# Substitutions in a nanobody against an Eimeriorina UBA/TS-N domain-containing protein

Target (possibly one domain of the protein): MPEEEETTEEGLAARLKKMSGKEKVAYWCNQLLKKYKREQKDSLRVCFTTIRTYCLNAKEHPLEEKYLKIRKENNAFKTRVLPFEGALSLLEVCGFKDNGGEFLIIEGQPDGFVLGQALKFIDVILQQL

Starting nanobody: QVQLVESGGGLVQAGGSLRLSCAASGSTISGFDMGWYRQAPGKQRELVAVIYYDGATKYADSVEGRSTISSDNAKNTVYLQLSSLKPEDTAVYYCNAFKFGPEDYDEDDDYWGQGTQVTVSS

Predicted starting complex, target first:
């Protein structure tokens, strides 16, 4: 990450736009740690474990559509992931995008490199949690 | 098939406490995430607290610091202790059981109780 200082929402959006997928993964992983590690460490671990599963399955099974979409109303998603600010952004960087329907969907071919970077960052984080 | 029955609701004065119980039958709750939700009249159902399969917990901001979710696997029961109750806590409280499906994110086997009314008078 370049030297930080998020002074405005517009400044953050401009910085994110210039980041690579790897840099965006690192950014959102660090934001989740910064906000939740101190007081919600155990539930944050469940959040990252669940995101790890989404990323691993999409990377390892890129032709199986069931692994390329997450139903928004799925209870595990809503209770393990959605309550953490930044978790949805991390999933979007990994390709799971909200197009207004019932699902977060990776359309087209998953980005195996970005998914692989997400897995590497998450594995390091889970060692700390 | 899991059946969930909530109890422990009722009328209580502001500042008081209640313990809600959710008794499960038909299967052990071991391995499930267990949640408490509430719905006040005219509002959407909202998460109050969850205890995950591994014992980790998370609370809604509105009840943080004055609620405790816990489980007793021997009794196959989940509890929600609410304290320092406010009129805004008035709602029907629902128990929910679900599992993360690592091979299917479309649907889980979700189980819901019928709810128990909590009314907090000022």
């Amino acid at each position: 990450m370049p030297e930080e200082e998020e002074t405005t929402e517009e400044g953050l959006a401009a910085r994110l736009k210039k980041m690579s997928g790897k840099e965006k993964v690192a950014y959102w992983c660090n934001q989740l740690l910064k906000k939740y590690k101190r007081e919600q460490k155990d539930s944050l671990r469940v959040c990252f474990t669940t995101i790890r599963t989404y990323c691993l399955n999409a990377k390892e099974h890129p032709l199986e559509e069931k692994y390329l979409k997450i139903r928004k109303e799925n209870n595990a998603f809503k209770t393990r992931v959605l309550p953490f600010e930044g978790a949805l952004s991390l999933l979007e960087v990994c390709g799971f995008k909200d197009n207004g329907g019932e699902f977060l969907i990776i359309e087209g071919q998953p980005d195996g490199f970005v998914l692989g970077q997400a897995l590497k960052f998450i594995d390091v984080i889970l060692q700390q949690l | 098939q899991v059946q969930l029955v909530e109890s422990g609701g009722g009328l209580v004065q502001a500042g008081g406490s209640l313990r809600l119980s959710c008794a499960a039958s038909g299967s052990t709750i071991s391995g499930f995430d267990m949640g408490w939700y509430r719905q006040a009249p005219g509002k959407q159902r909202e998460l109050v607290a969850v205890i995950y399969y591994d014992g980790a917990t998370k609370y809604a901001d509105s009840v943080e610091g004055r609620s405790t979710i816990s489980s007793d696997n021997a009794k196959n029961t989940v509890y929600l202790q609410l304290s320092s109750l406010k009129p805004e806590d008035t709602a029907v409280y629902y128990c929910n059981a679900f599992k993360f499906g690592p091979e299917d994110y479309d649907e889980d086997d979700d189980y819901w109780g019928q709810g128990t009314q909590v009314t907090v008078s000022s």

The site was mostly helical, running through target residues D42 to N57 and K66 to F84, with F103 alongside. The binder's CDR2 lay near target S43, R45 and R80, while CDR3 reached across target Y54, R71 and N75. Numbering is sequential along each chain, not an antibody scheme.

Every structure and outcome here was computed, and none was measured in a lab. Each step was compared with the working design, the best one up to that point.

## 1. Y105W

With Y105W, predicted binding dropped sharply. In CDR3, tyrosine had packed against target Y54, Y67 and I70 and hydrogen-bonded to N57, while its backbone bonded to R71 and N74. The variant could not be placed reliably, perhaps because tryptophan is bulkier and lacks the hydroxyl.

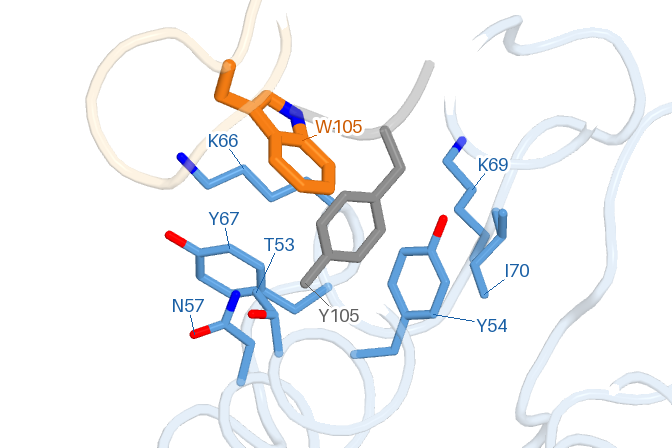
Y105W laid onto the earlier pose near target Y54, N57 and Y67, with the old side chain gray, the new one orange and target residues blue. The close-ups each come from a single predicted structure, whose polar contacts are dashed; a bond that most other predictions lack is treated as absent in the text.

## 2. A56L/F98Y

Given A56L/F98Y, the model expected much weaker binding. Binder A56 in CDR2 had rested against target D42, and F98 in CDR3 against N75, A76 and T79. No dependable pose emerged. Both side chains grew, and either could have caused crowding.

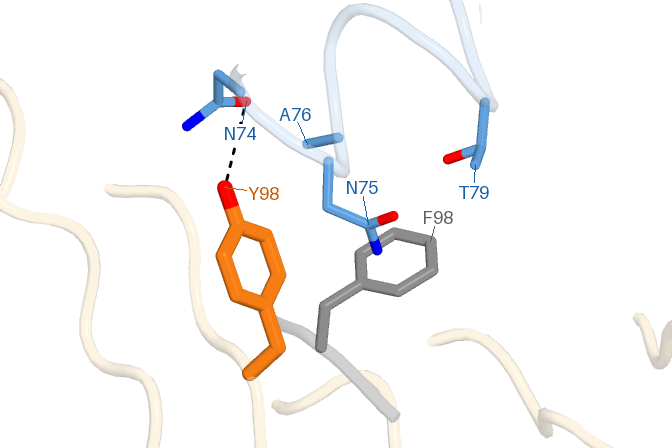
F98Y beside target N74, N75, A76 and T79.

## 3. Y105V/D106Y

After Y105V/D106Y, the binder showed a large loss in predicted affinity. The pair removed the ring at 105 and the aspartate that had formed a salt bridge with target R71. The pose became uncertain, and the two effects could not be separated.

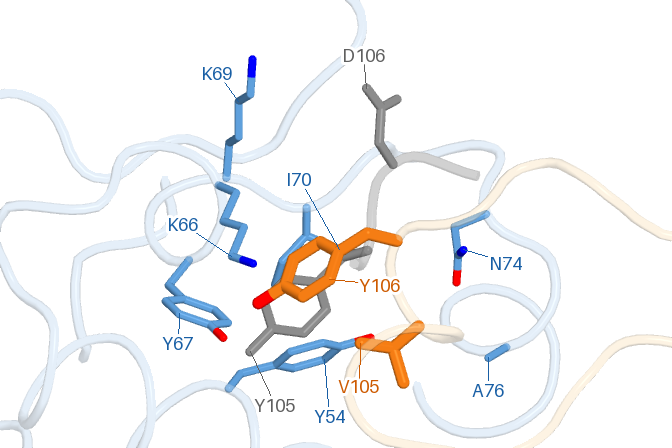
Y105V/D106Y laid onto the earlier pose near target Y54, Y67 and I70.

## 4. A56V/F100P

For A56V/F100P, modelled binding went far down. Binder F100 in CDR3 had nestled among target T50, T53, Y54, A76 and R80. Proline offers little of that surface and constrains the backbone, which may explain the lack of a convincing pose, though valine beside target D42 could also have contributed.

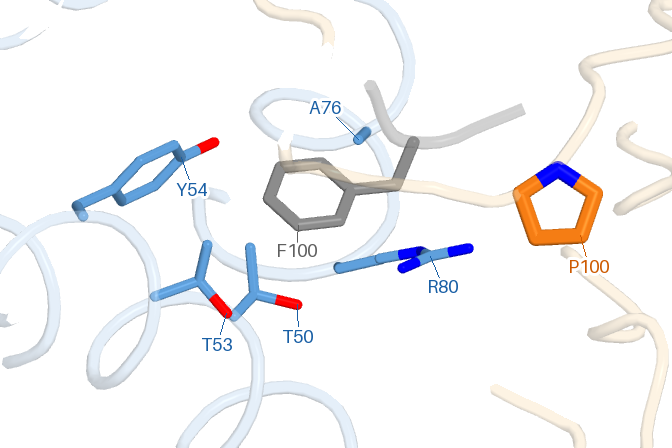
F100P among target T50, T53, Y54, A76 and R80.

## 5. D54A/P102L

Given D54A/P102L, the model expected weaker binding. Alanine in CDR2 gave up the salt bridge to target R45, while leucine in CDR3 kept proline's backbone hydrogen bond to target N57. Binder E103 gained a backbone bond to target Y67, but Y105 lost target I70, and D106 lost target F103 and its backbone bond to R71. Either substitution could have been responsible.

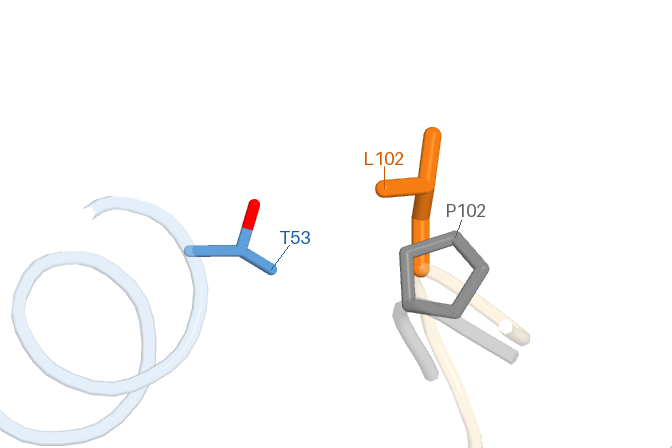
P102L next to target T53.

## 6. Y53S

Y53S left the binder with far lower predicted affinity and no trustworthy pose. This CDR2 tyrosine had lain against target R80. Aromatic rings pack well on arginine, and serine was probably too small to take over.

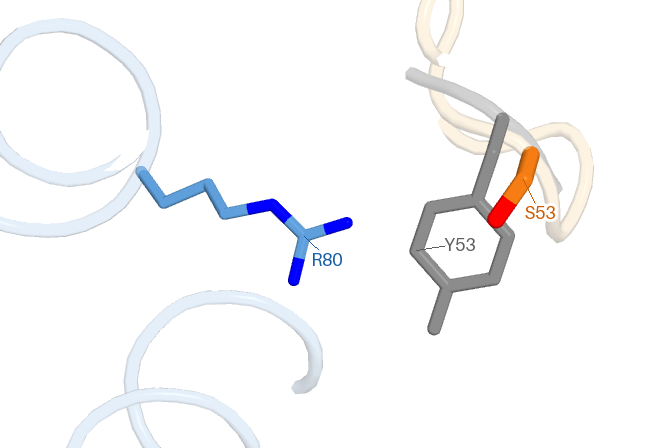
Y53S next to target R80.

## 7. Y105D/D108G

With Y105D/D108G, computed binding fell steeply. Aspartate only grazed target R71, abandoning the tyrosine's packing, and binder D106 lost its backbone bond to R71 and its contact with target F103. Position 108 in CDR3 had no lasting contact before or after. A small, charged residue seemed a poor match for the patch around target Y54 and Y67, but it was not tested alone.

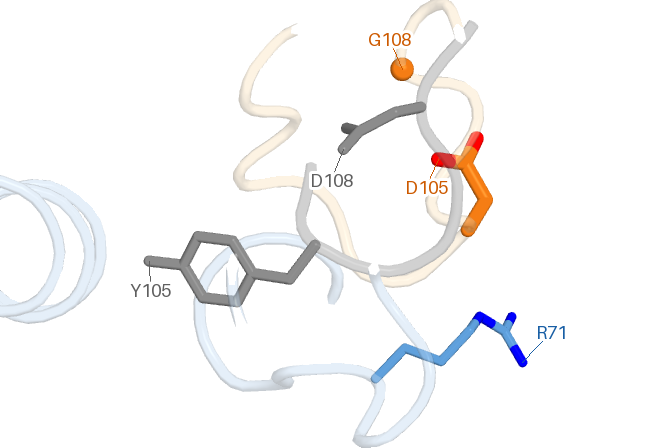
Y105D/D108G near target R71, with the old binder laid onto the new pose.

## 8. Y105F

Given Y105F, the model expected greatly diminished binding. Only the hydroxyl was removed, yet no reliable pose remained. That suggested the ring alone was insufficient here, possibly because the hydroxyl supplied the hydrogen bond to target N57.

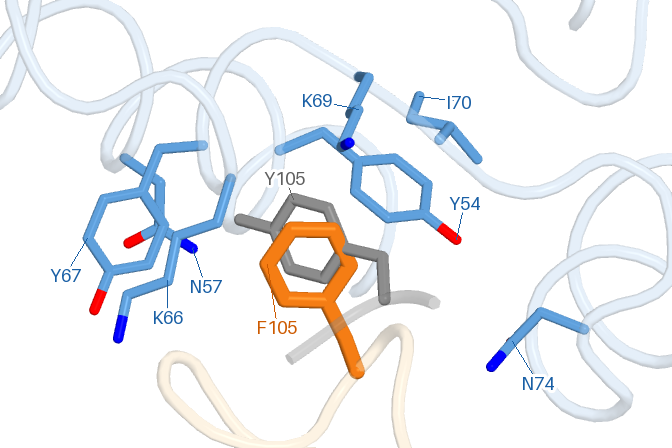
Y105F among target Y54, N57, Y67 and I70.

## 9. D108L

After D108L, predicted affinity was much lower, and the complex could not be modelled with confidence. The aspartate had made no stable contact with the target, so the contacts did not explain this. An effect on the shape of CDR3 was one possibility.

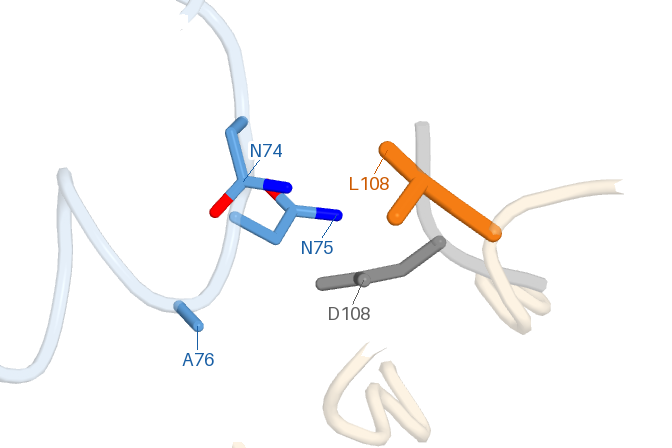
D108L laid onto the earlier pose near target N74, N75 and A76.

## 10. Y105V/D108V

For Y105V/D108V, predicted binding went down heavily. Valine could supply neither the ring nor the hydroxyl at 105, and 108 again turned hydrophobic. No credible pose was found. Both positions had already proved sensitive alone, so either might have sufficed.

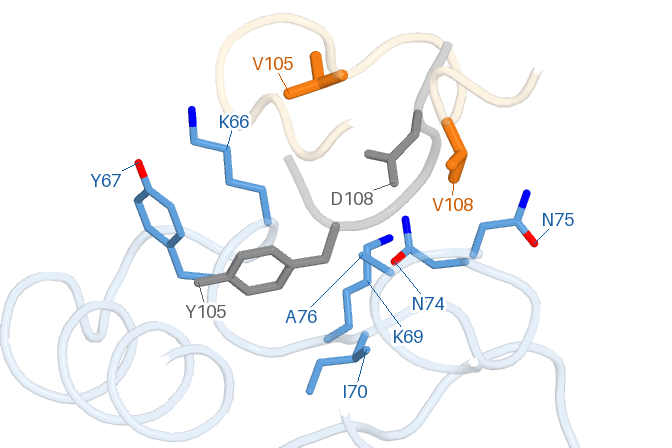
Y105V/D108V laid onto the earlier pose near target Y67, I70 and N74.

## 11. Y53W/D106K

Given Y53W/D106K, the model expected far poorer binding. Tryptophan enlarged the ring beside target R80, and lysine put a positive charge where aspartate had paired with target R71. Repulsion was plausible, but without a settled pose it remained a guess.

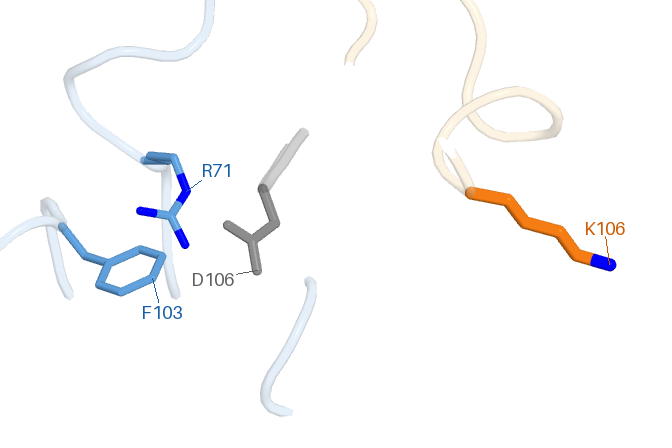
D106K laid onto the earlier pose near target R71 and F103.

## 12. Y105S

Y105S brought a large loss in modelled affinity. Serine held no lasting contact with the target. Binder E103 and D106 also lost their backbone bonds to target K66 and R71, respectively, and D106 left target F103. The tyrosine apparently helped position its neighbours, which a hydroxyl on a short side chain could not do.

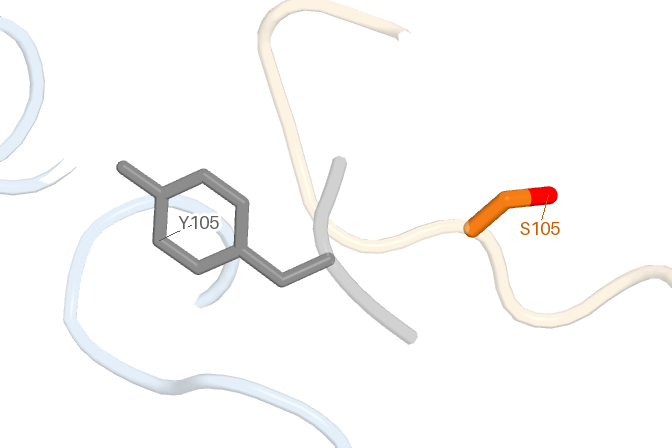
Y105S, with the old binder laid onto the new pose and no target residue close enough to draw.

## 13. D106N/E107S

With D106N/E107S, predicted binding went up, and this became the working design. Asparagine gave up the salt bridge to target R71 but hydrogen-bonded to the backbone of target K66, K69 and R71, and packed against K69 and F103. Its amide can donate hydrogen bonds, which aspartate normally cannot. Binder E107 had only brushed target N74, and serine made no lasting contact.

Binder D108 took over the R71 salt bridge, and binder Y37 and N96 gained hydrogen bonds to target N75, although Y105 lost its contacts with target N57 and I70. The asparagine looked influential, but neither substitution was tested alone.

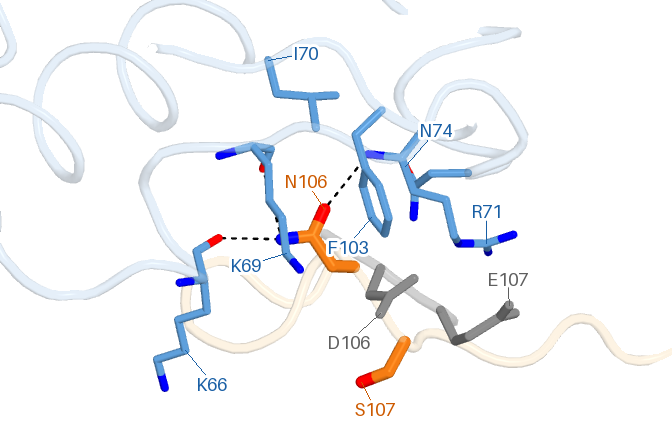
D106N/E107S near target K66, K69, R71, N74 and F103.

## 14. D54E

Given D54E, the model expected diminished binding relative to the new working design. The longer acid left target R45, paired with R80 and touched V46. Binder Y53 lost its packing on R80, and E103 its backbone bond to target K66. The charge was unchanged, so reach probably mattered.

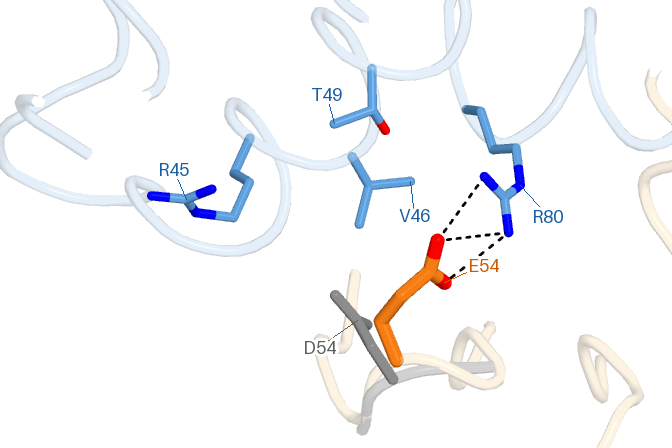
D54E near target R45, V46 and R80.

## 15. K58R

After K58R, the binder gained predicted affinity, and the substitution joined D106N/E107S in the working design. This CDR2 position still packed against target S43, P83 and F84, but exchanged a hydrogen bond to Q40 for one to the backbone of T79. Arginine's longer reach and flat, donor-rich end may have suited that spot better.

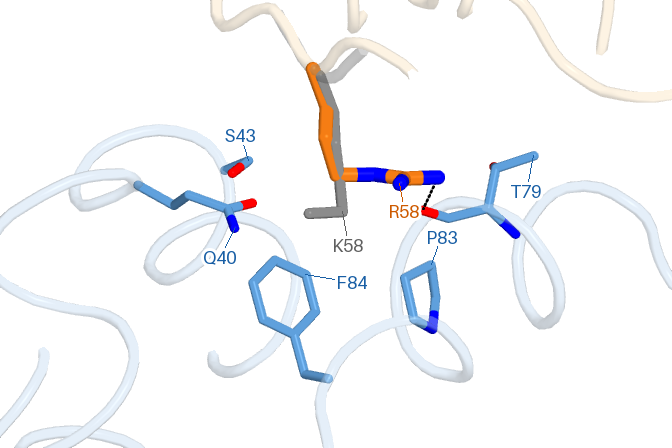
K58R near target Q40, S43, T79, P83 and F84.

## 16. F98Y/P102I

For F98Y/P102I, predicted binding stayed about level, and the pair was not kept. Tyrosine still packed on target N75 and A76 and added a hydrogen bond to N74. Isoleucine kept the backbone bond to target N57 and touched T53. Binder D108 gained bonds to target R71 and N74, while Y37 lost its bond to N75.

The added contacts brought no clear benefit. Tolerance of F98Y here cast suspicion on A56L in step 2, though the background had changed.

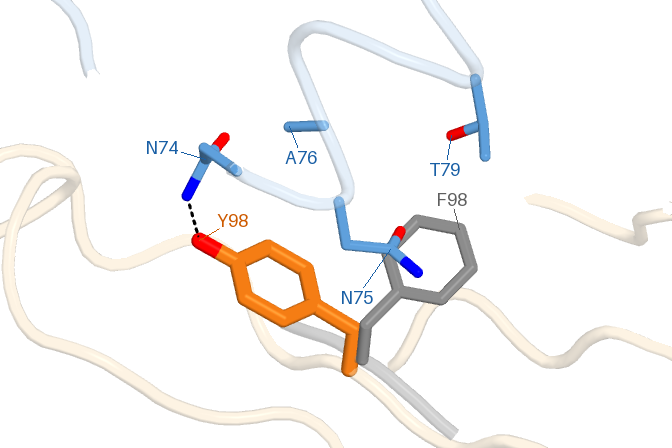
F98Y near target N74, N75, A76 and T79.

## 17. Y53R/P102D

Given Y53R/P102D, the model expected much weaker binding. Arginine replaced a ring that had packed on target V46 and R80, bringing positive charge close to R80. Aspartate kept the backbone bond to target N57, but binder Y52 lost target S43 and N106 lost target F103. Repulsion was the likelier cause, although it was not isolated.

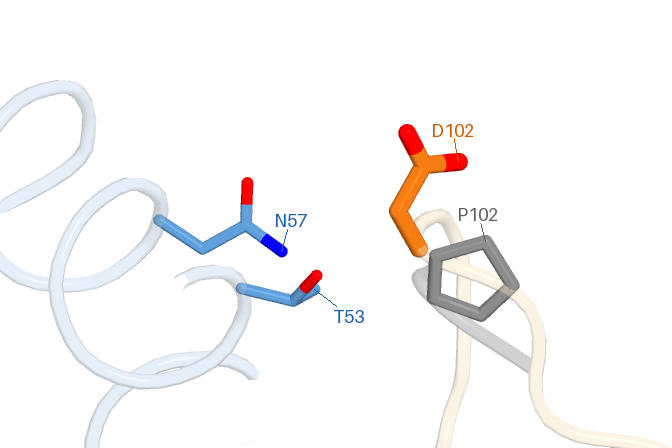
P102D near target T53 and N57.

## What this target wants from a binder

The best design carried K58R/D106N/E107S. It had a confidently modelled interface and was predicted to bind far better than the start.

Final nanobody: QVQLVESGGGLVQAGGSLRLSCAASGSTISGFDMGWYRQAPGKQRELVAVIYYDGATRYADSVEGRSTISSDNAKNTVYLQLSSLKPEDTAVYYCNAFKFGPEDYNSDDDYWGQGTQVTVSS

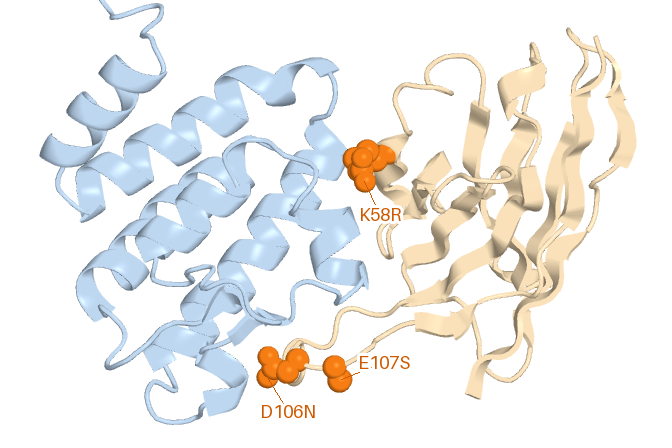
The final complex, with the target pale blue, the binder pale orange and side chains that differ from the start as orange spheres.

The predictions favored aromatic residues at the heart of the interface. Binder Y105 packed on target Y54 and Y67 and, in the final model, again bonded to N57; no replacement tried was tolerated. Binder Y53 covered target V46 and R80. Binder Y52 and F100 also packed broadly, though Y52 was never varied and F100 only within a pair.

Around them, the predictions favored polar groups with suitable reach: aspartate at binder 54 for target R45, arginine at 58 for the backbone of target T79, and asparagine at 106, introduced with serine at 107, for the backbone of target K66. Binder D33 and D108 paired with target R80 and R71, respectively, while Y37, N96 and D110 bonded to target N75.

The predictions argued against replacing binder Y105, shrinking Y53, lengthening D54 or putting leucine at 108. With less certainty, since these came in pairs, they also disfavored larger residues at 56, proline at 100, and positive charge at 53 or 106 facing the target's arginines.